The surface this nanobody covers on its target, a DUF2867 domain-containing protein from Flavobacteriaceae, combines a helix rich in methionine and threonine, the loop that follows it, and the edge of a beta strand. The structures and binding effects described here may be plausible, but all are computed, not measured.

The target sequence is: MKVKLEDTPDTSGIKHALSKVDFKDTFSTTNHVHSLDTIMTMIFGTMPRWVMYLMDLRNALVKRLGLETVNPRDFDEQTKIGDENAFFKIYSREKNEIVLGADDKHLNFRVSIYNSNAPKHNIKVTTLVEYNNLLGKVYMGVIKPFHVLVVKHMVKQAYHIEKNLI

The starting nanobody is: QVQLQESGGGLVQPGGSLRLSCAASGDVSSIYAVGWYRQSPGKQRELVATINGYGFIIHVYSVKGRFTISRENAKNAWYLQMNSLKPEDTGVYYCHAYLRGNRFSWGQGTQVTVSS

Numbering runs sequentially along each chain, not by an antibody scheme. At the start, binder I57, H59 and Y61 pair through their backbones with target F88 and I90, while binder Y98 and F104 lie against the helix. Every mutation is in the binder, and each candidate is made from the current lead and compared with it.

We begin with Y98F in CDR3, where the tyrosine touches target T41, M42 and T46. The calculation has no real preference, so the starting design stays. Phenylalanine keeps target T41 and M42 and trades T46 for T38, suggesting that the hydroxyl is dispensable.

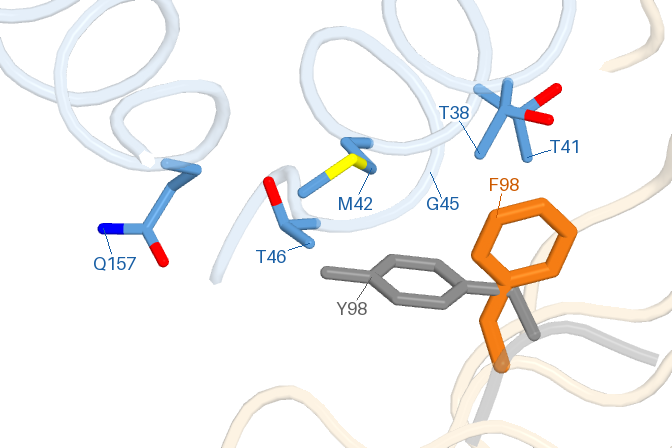
Y98F is shown with the old side chain in gray, the new one in orange, and target residues including T38, T41 and M42 in blue. The close-ups each come from a single predicted structure, whose polar contacts are dashed; the text counts only contacts that most of the models share.

Y54D + Y98G replaces that same tyrosine and another in CDR2, which rests against target M47 and M52. The pair is disfavored by the calculation. No reliable binding arrangement emerges, perhaps because both sites lose a ring that covered methionine.

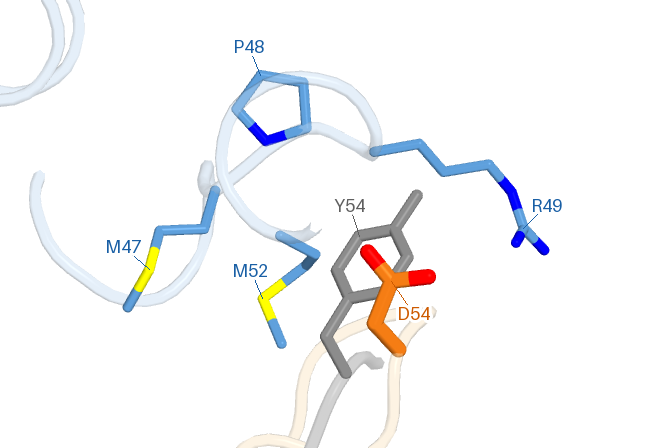
Y54D is shown with target M47, R49 and M52.

G53R changes a CDR2 glycine that has no consistent contact with the target. The calculation strongly favors it, and it becomes the current lead. Arginine finds no lasting partner either, but the binder shifts and its F56 leaves target P72. The contacts do not explain the gain, though replacing a flexible glycine may restrict the loop's shape.

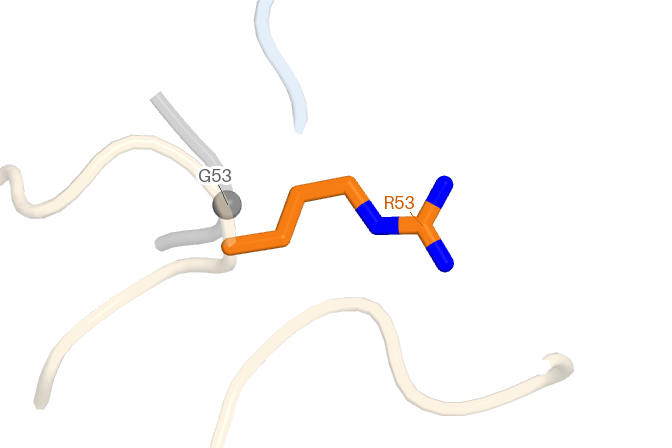
G53R is shown with no target residue near enough to draw.

Next comes Y98N, at a tyrosine now lying against target T41, M42 and G45. This candidate is strongly disfavored and cannot be placed with confidence. Since phenylalanine is tolerated here, the small, polar asparagine probably lacks the broad nonpolar face that suits the helix.

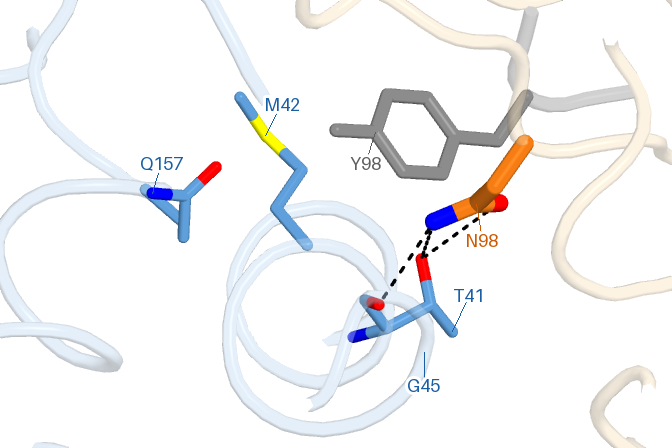
Y98N is shown with target T41, M42 and G45.

F56Y adds a hydroxyl to a CDR2 ring nestled among target F44, A86, F87 and F88. The calculation disfavors it. Tyrosine keeps target A86 but exchanges the aromatic neighbors for M47, M52 and M55, possibly because its polar tip fits the original site poorly.

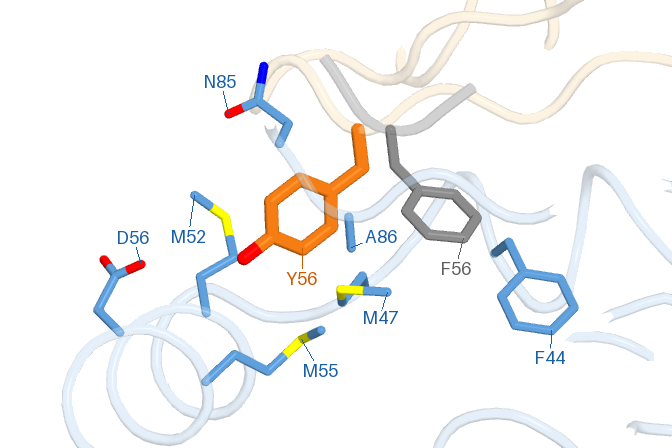
F56Y is shown with target M47, M52, M55 and A86.

In R53Y + H59N, the arginine has no regular partner, while the CDR2 histidine touches target K89 and pairs with the backbone of F88 and I90. The result is about even, and the current lead stands. The binder shifts, with its Y53 grazing target G45 and its N59 adding a hydrogen bond to target D83. The backbone pairing survives, which may explain the tolerance.

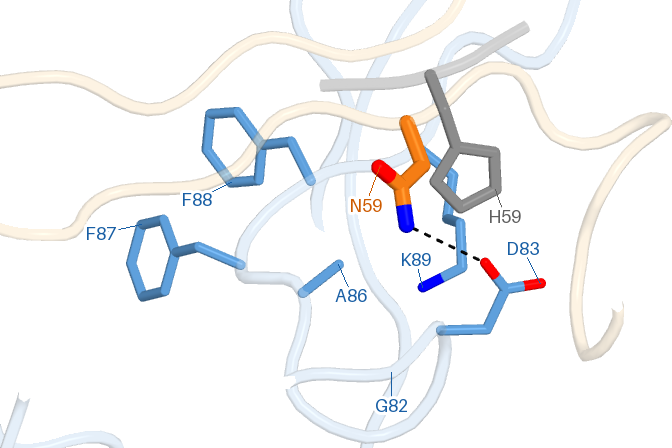
H59N is shown with target D83, F88 and K89.

N52W + I58E alters two CDR2 residues: the asparagine hydrogen-bonds to the backbone of target F44 and touches G45, and the isoleucine sits among target M40, F44, I90 and L100. The calculation heavily disfavors this combination. The binder docks differently, with W52 against target D37, T38 and T41, and E58 bonded to target S35 but near the like-charged D37. The cost of burying a carboxylate is a plausible cause, although tryptophan's bulk may contribute.

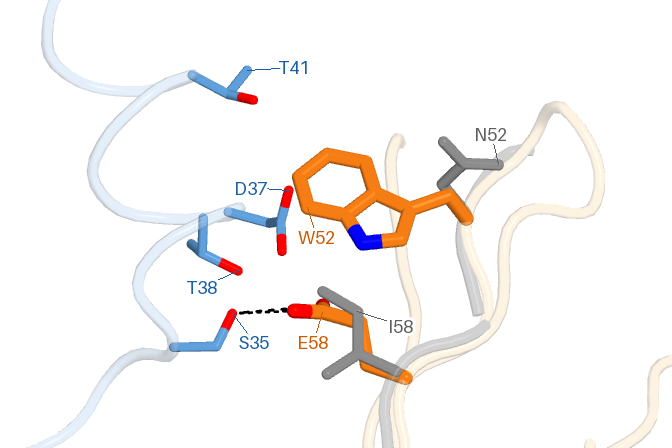
N52W + I58E is shown with target S35, D37, T38 and T41, the old binder overlaid on the new pose.

A33Q lengthens a CDR1 alanine that only brushes target T41 and G45. It is disfavored by the calculation. Glutamine meets both more fully, but the binder shifts, and its framework residues Y37, E46 and L47 lose packing against target D37, R93 and M40, respectively. A local gain seems to cost a better fit elsewhere.

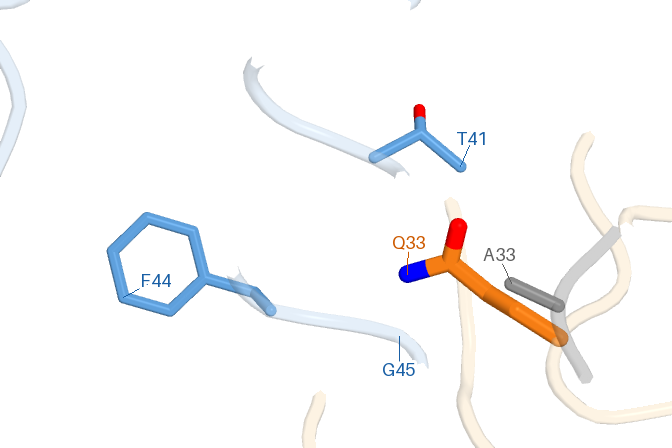
A33Q is shown with target T41, F44 and G45.

A33F + Y54F puts a ring at that alanine and removes the hydroxyl from the tyrosine beside target M47. The calculation strongly disfavors the pair and finds no dependable placement. Crowding at binder position 33 would agree with the glutamine result, but neither mutation is tested alone.

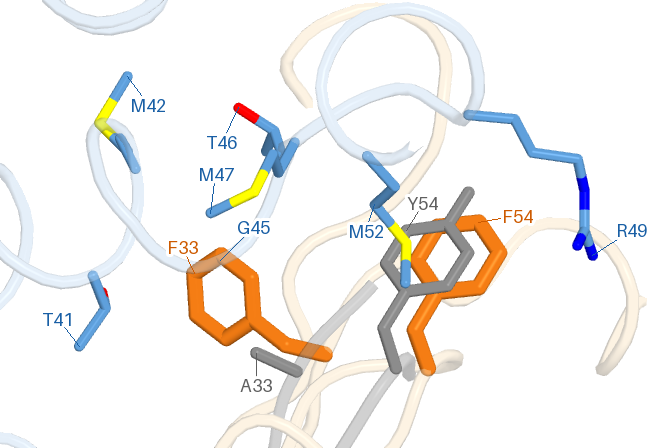
A33F + Y54F is shown with target T41, G45, M47 and R49.

F56L + I58E changes the ring beside target F87 and F88, along with the isoleucine among target M40, F44, I90 and L100. This candidate is sharply disfavored, and its position on the target is uncertain. Glutamate in a nonpolar pocket is again a suspect, though losing the ring could also matter.

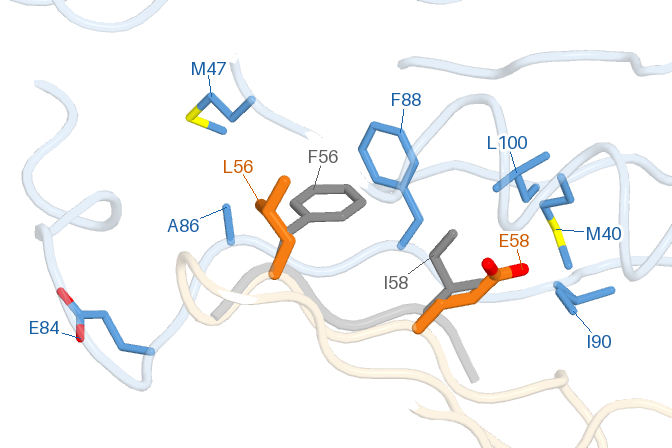
F56L + I58E is overlaid on the earlier design's pose, with target M40, F88, I90 and L100.

With Y32S + F56W, a CDR1 tyrosine touching target T46 shrinks, and the ring among target F44, A86, F87 and F88 grows. The calculation disfavors this by a wide margin. Serine still reaches target T46, while tryptophan lies against M47, M55 and F88, and some framework packing disappears. The larger ring may unseat the binder, but the serine could share responsibility.

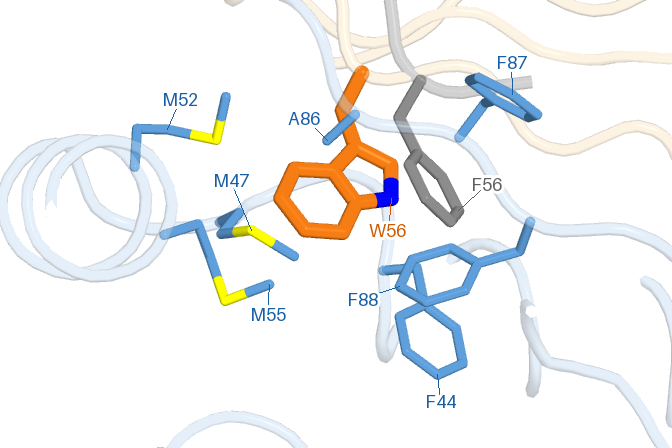
F56W is shown with target M47, M55 and F88.

I57K + H59V changes the strand-pairing part of CDR2. The isoleucine bonds through its backbone to target A86 and F88, and the histidine to F88 and I90 while touching K89. The pair is favored by the calculation and joins G53R in the current lead. Pairing with target F88 and I90 persists, binder V59 meets target F87, and binder I58 gains target F88. Valine's preference for strands may help, though its effect cannot be separated from lysine's.

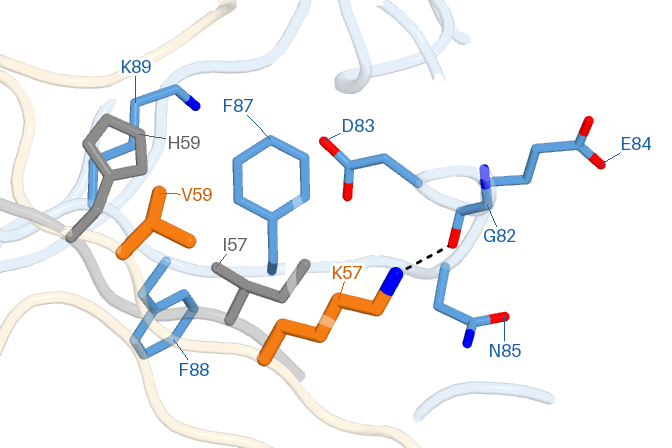
I57K + H59V is shown with target D83, E84, F87 and F88.

Now consider F56Y + K57F. The phenylalanine touches target M47, A86, F87 and F88, and the lysine pairs with the backbone of target F88. The calculation strongly disfavors the change. Binder Y56 reaches target F44 and P72, F57 pairs with target F87 instead, and binder I58 loses target L100. The strand pairing may be distorted.

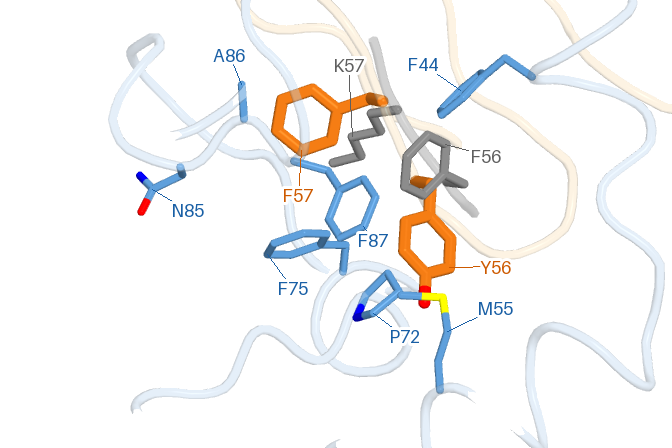
F56Y + K57F is shown with target F44, P72, N85 and F87.

F56I replaces the same ring on its own, starting from the same contacts. It is heavily disfavored. Isoleucine retains target M47, F87 and F88 and loses only A86, so the contacts hardly explain so large an effect. A branched side chain probably cannot reproduce the fit of a flat ring among aromatic neighbors.

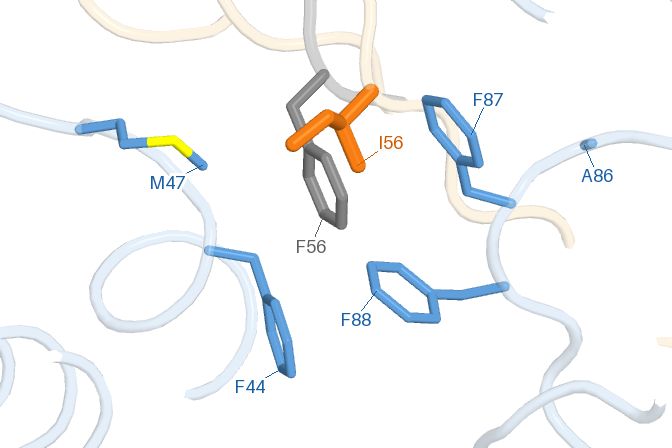
F56I is shown with target M47, A86, F87 and F88.

Y54T + F56P exchanges that ring together with the tyrosine lying against target M47 and R49. The calculation strongly disfavors this candidate and settles on no clear binding geometry. Both aromatic surfaces are gone, and proline may also bend the backbone just before the paired strand.

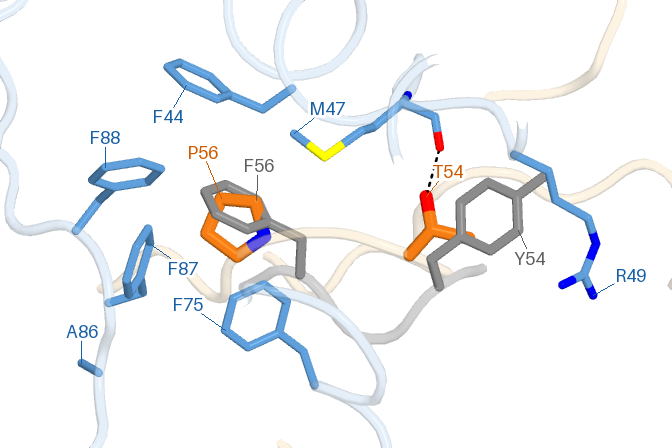
Y54T + F56P is shown with target M47, R49, F87 and F88.

N102G + F104N takes us to CDR3, where the asparagine touches target M42 and hydrogen-bonds to H160, and the phenylalanine covers target H34, T38 and M42. The pair is sharply disfavored, with no trustworthy pose. Lost nonpolar cover on the helix and a more flexible loop are both possible reasons.

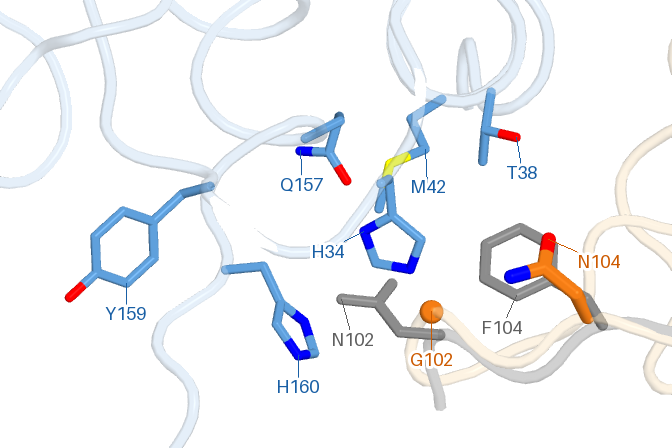
N102G + F104N is shown with target H34, T38, M42 and H160.

Y54V + N102Q shortens the side chain beside target M47 and R49 and lengthens the one beside target M42 and H160. The calculation favors it, and both mutations enter the current lead. Each keeps its old partners, while valine adds target M52 and glutamine adds hydrogen bonds to the backbone of target Q157 and Y159. The amide's extra reach is an attractive explanation, but valine's packing may contribute too.

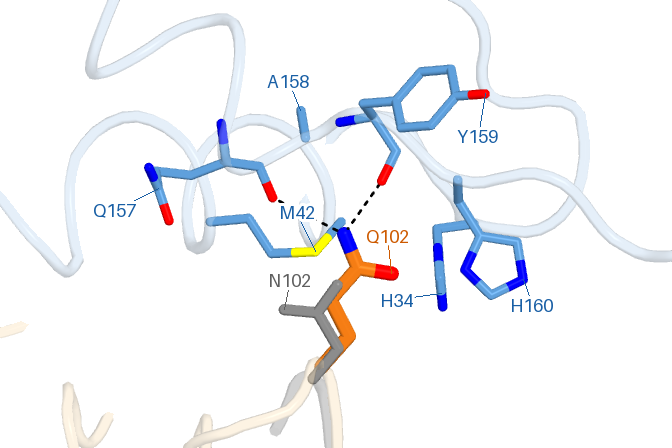
N102Q is shown with target M42, Q157, Y159 and H160.

Y98G + F104I replaces the tyrosine on target T41, M42 and G45 and the phenylalanine on target H34, T38 and M42. This is strongly disfavored by the calculation. Glycine makes no lasting contact, and isoleucine keeps only target T38. Binder Y32 picks up the tyrosine's former partners, apparently without making up for the missing rings.

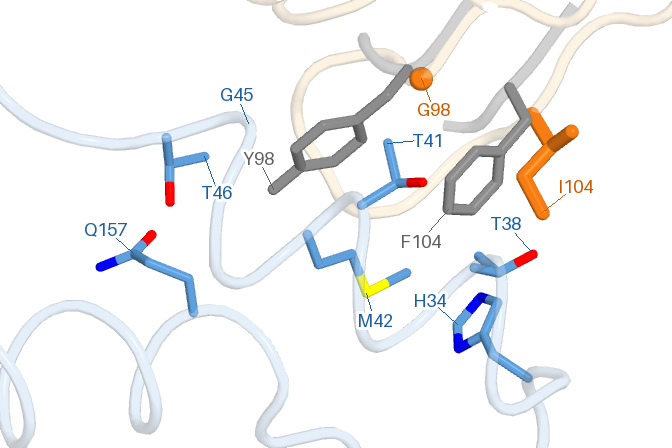
Y98G + F104I is shown with target H34, T38, T41 and M42.

The best design overall therefore carries G53R + Y54V + I57K + H59V + N102Q. The calculation strongly favors it over the start and models its interface with confidence.

Its sequence is: QVQLQESGGGLVQPGGSLRLSCAASGDVSSIYAVGWYRQSPGKQRELVATINRVGFKIVVYSVKGRFTISRENAKNAWYLQMNSLKPEDTGVYYCHAYLRGQRFSWGQGTQVTVSS

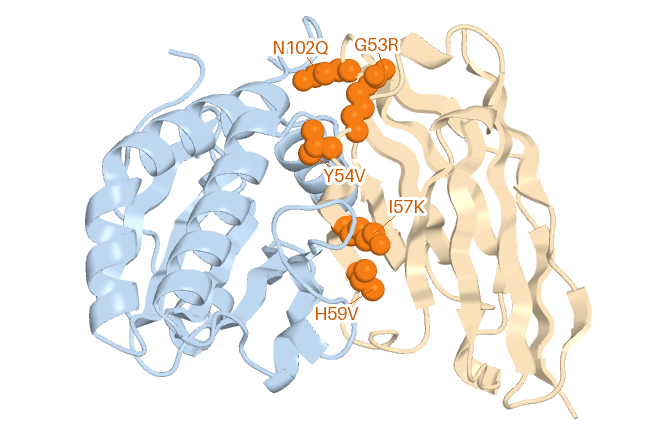
The whole final complex is shown with the target in pale blue, the binder in pale orange, and side chains that differ from the start as orange spheres.

So what does this target want from a binder? The predictions favor backbone pairing from binder positions 57, 59 and 61 to the target strand around F88 and I90, with lysine at 57 and valine at 59 preferred as a pair. Beside that strand, they favor keeping nonpolar I58 in its pocket, the N52 amide on the target backbone, and phenylalanine at 56, where even tyrosine falls short.

Over the target helix, the predictions favor aromatic rings at binder positions 98 and 104 and a small residue at 33. They also favor valine at 54 together with glutamine at 102, and arginine over glycine at 53, although that benefit appears indirect and may not be unique to arginine. The changes to avoid, by these predictions, are bulk at 33, replacing F56, and stripping the CDR3 rings. A negative charge at 58 also looks unwise, though that warning, like the case for keeping N52 and F104, rests on paired mutations.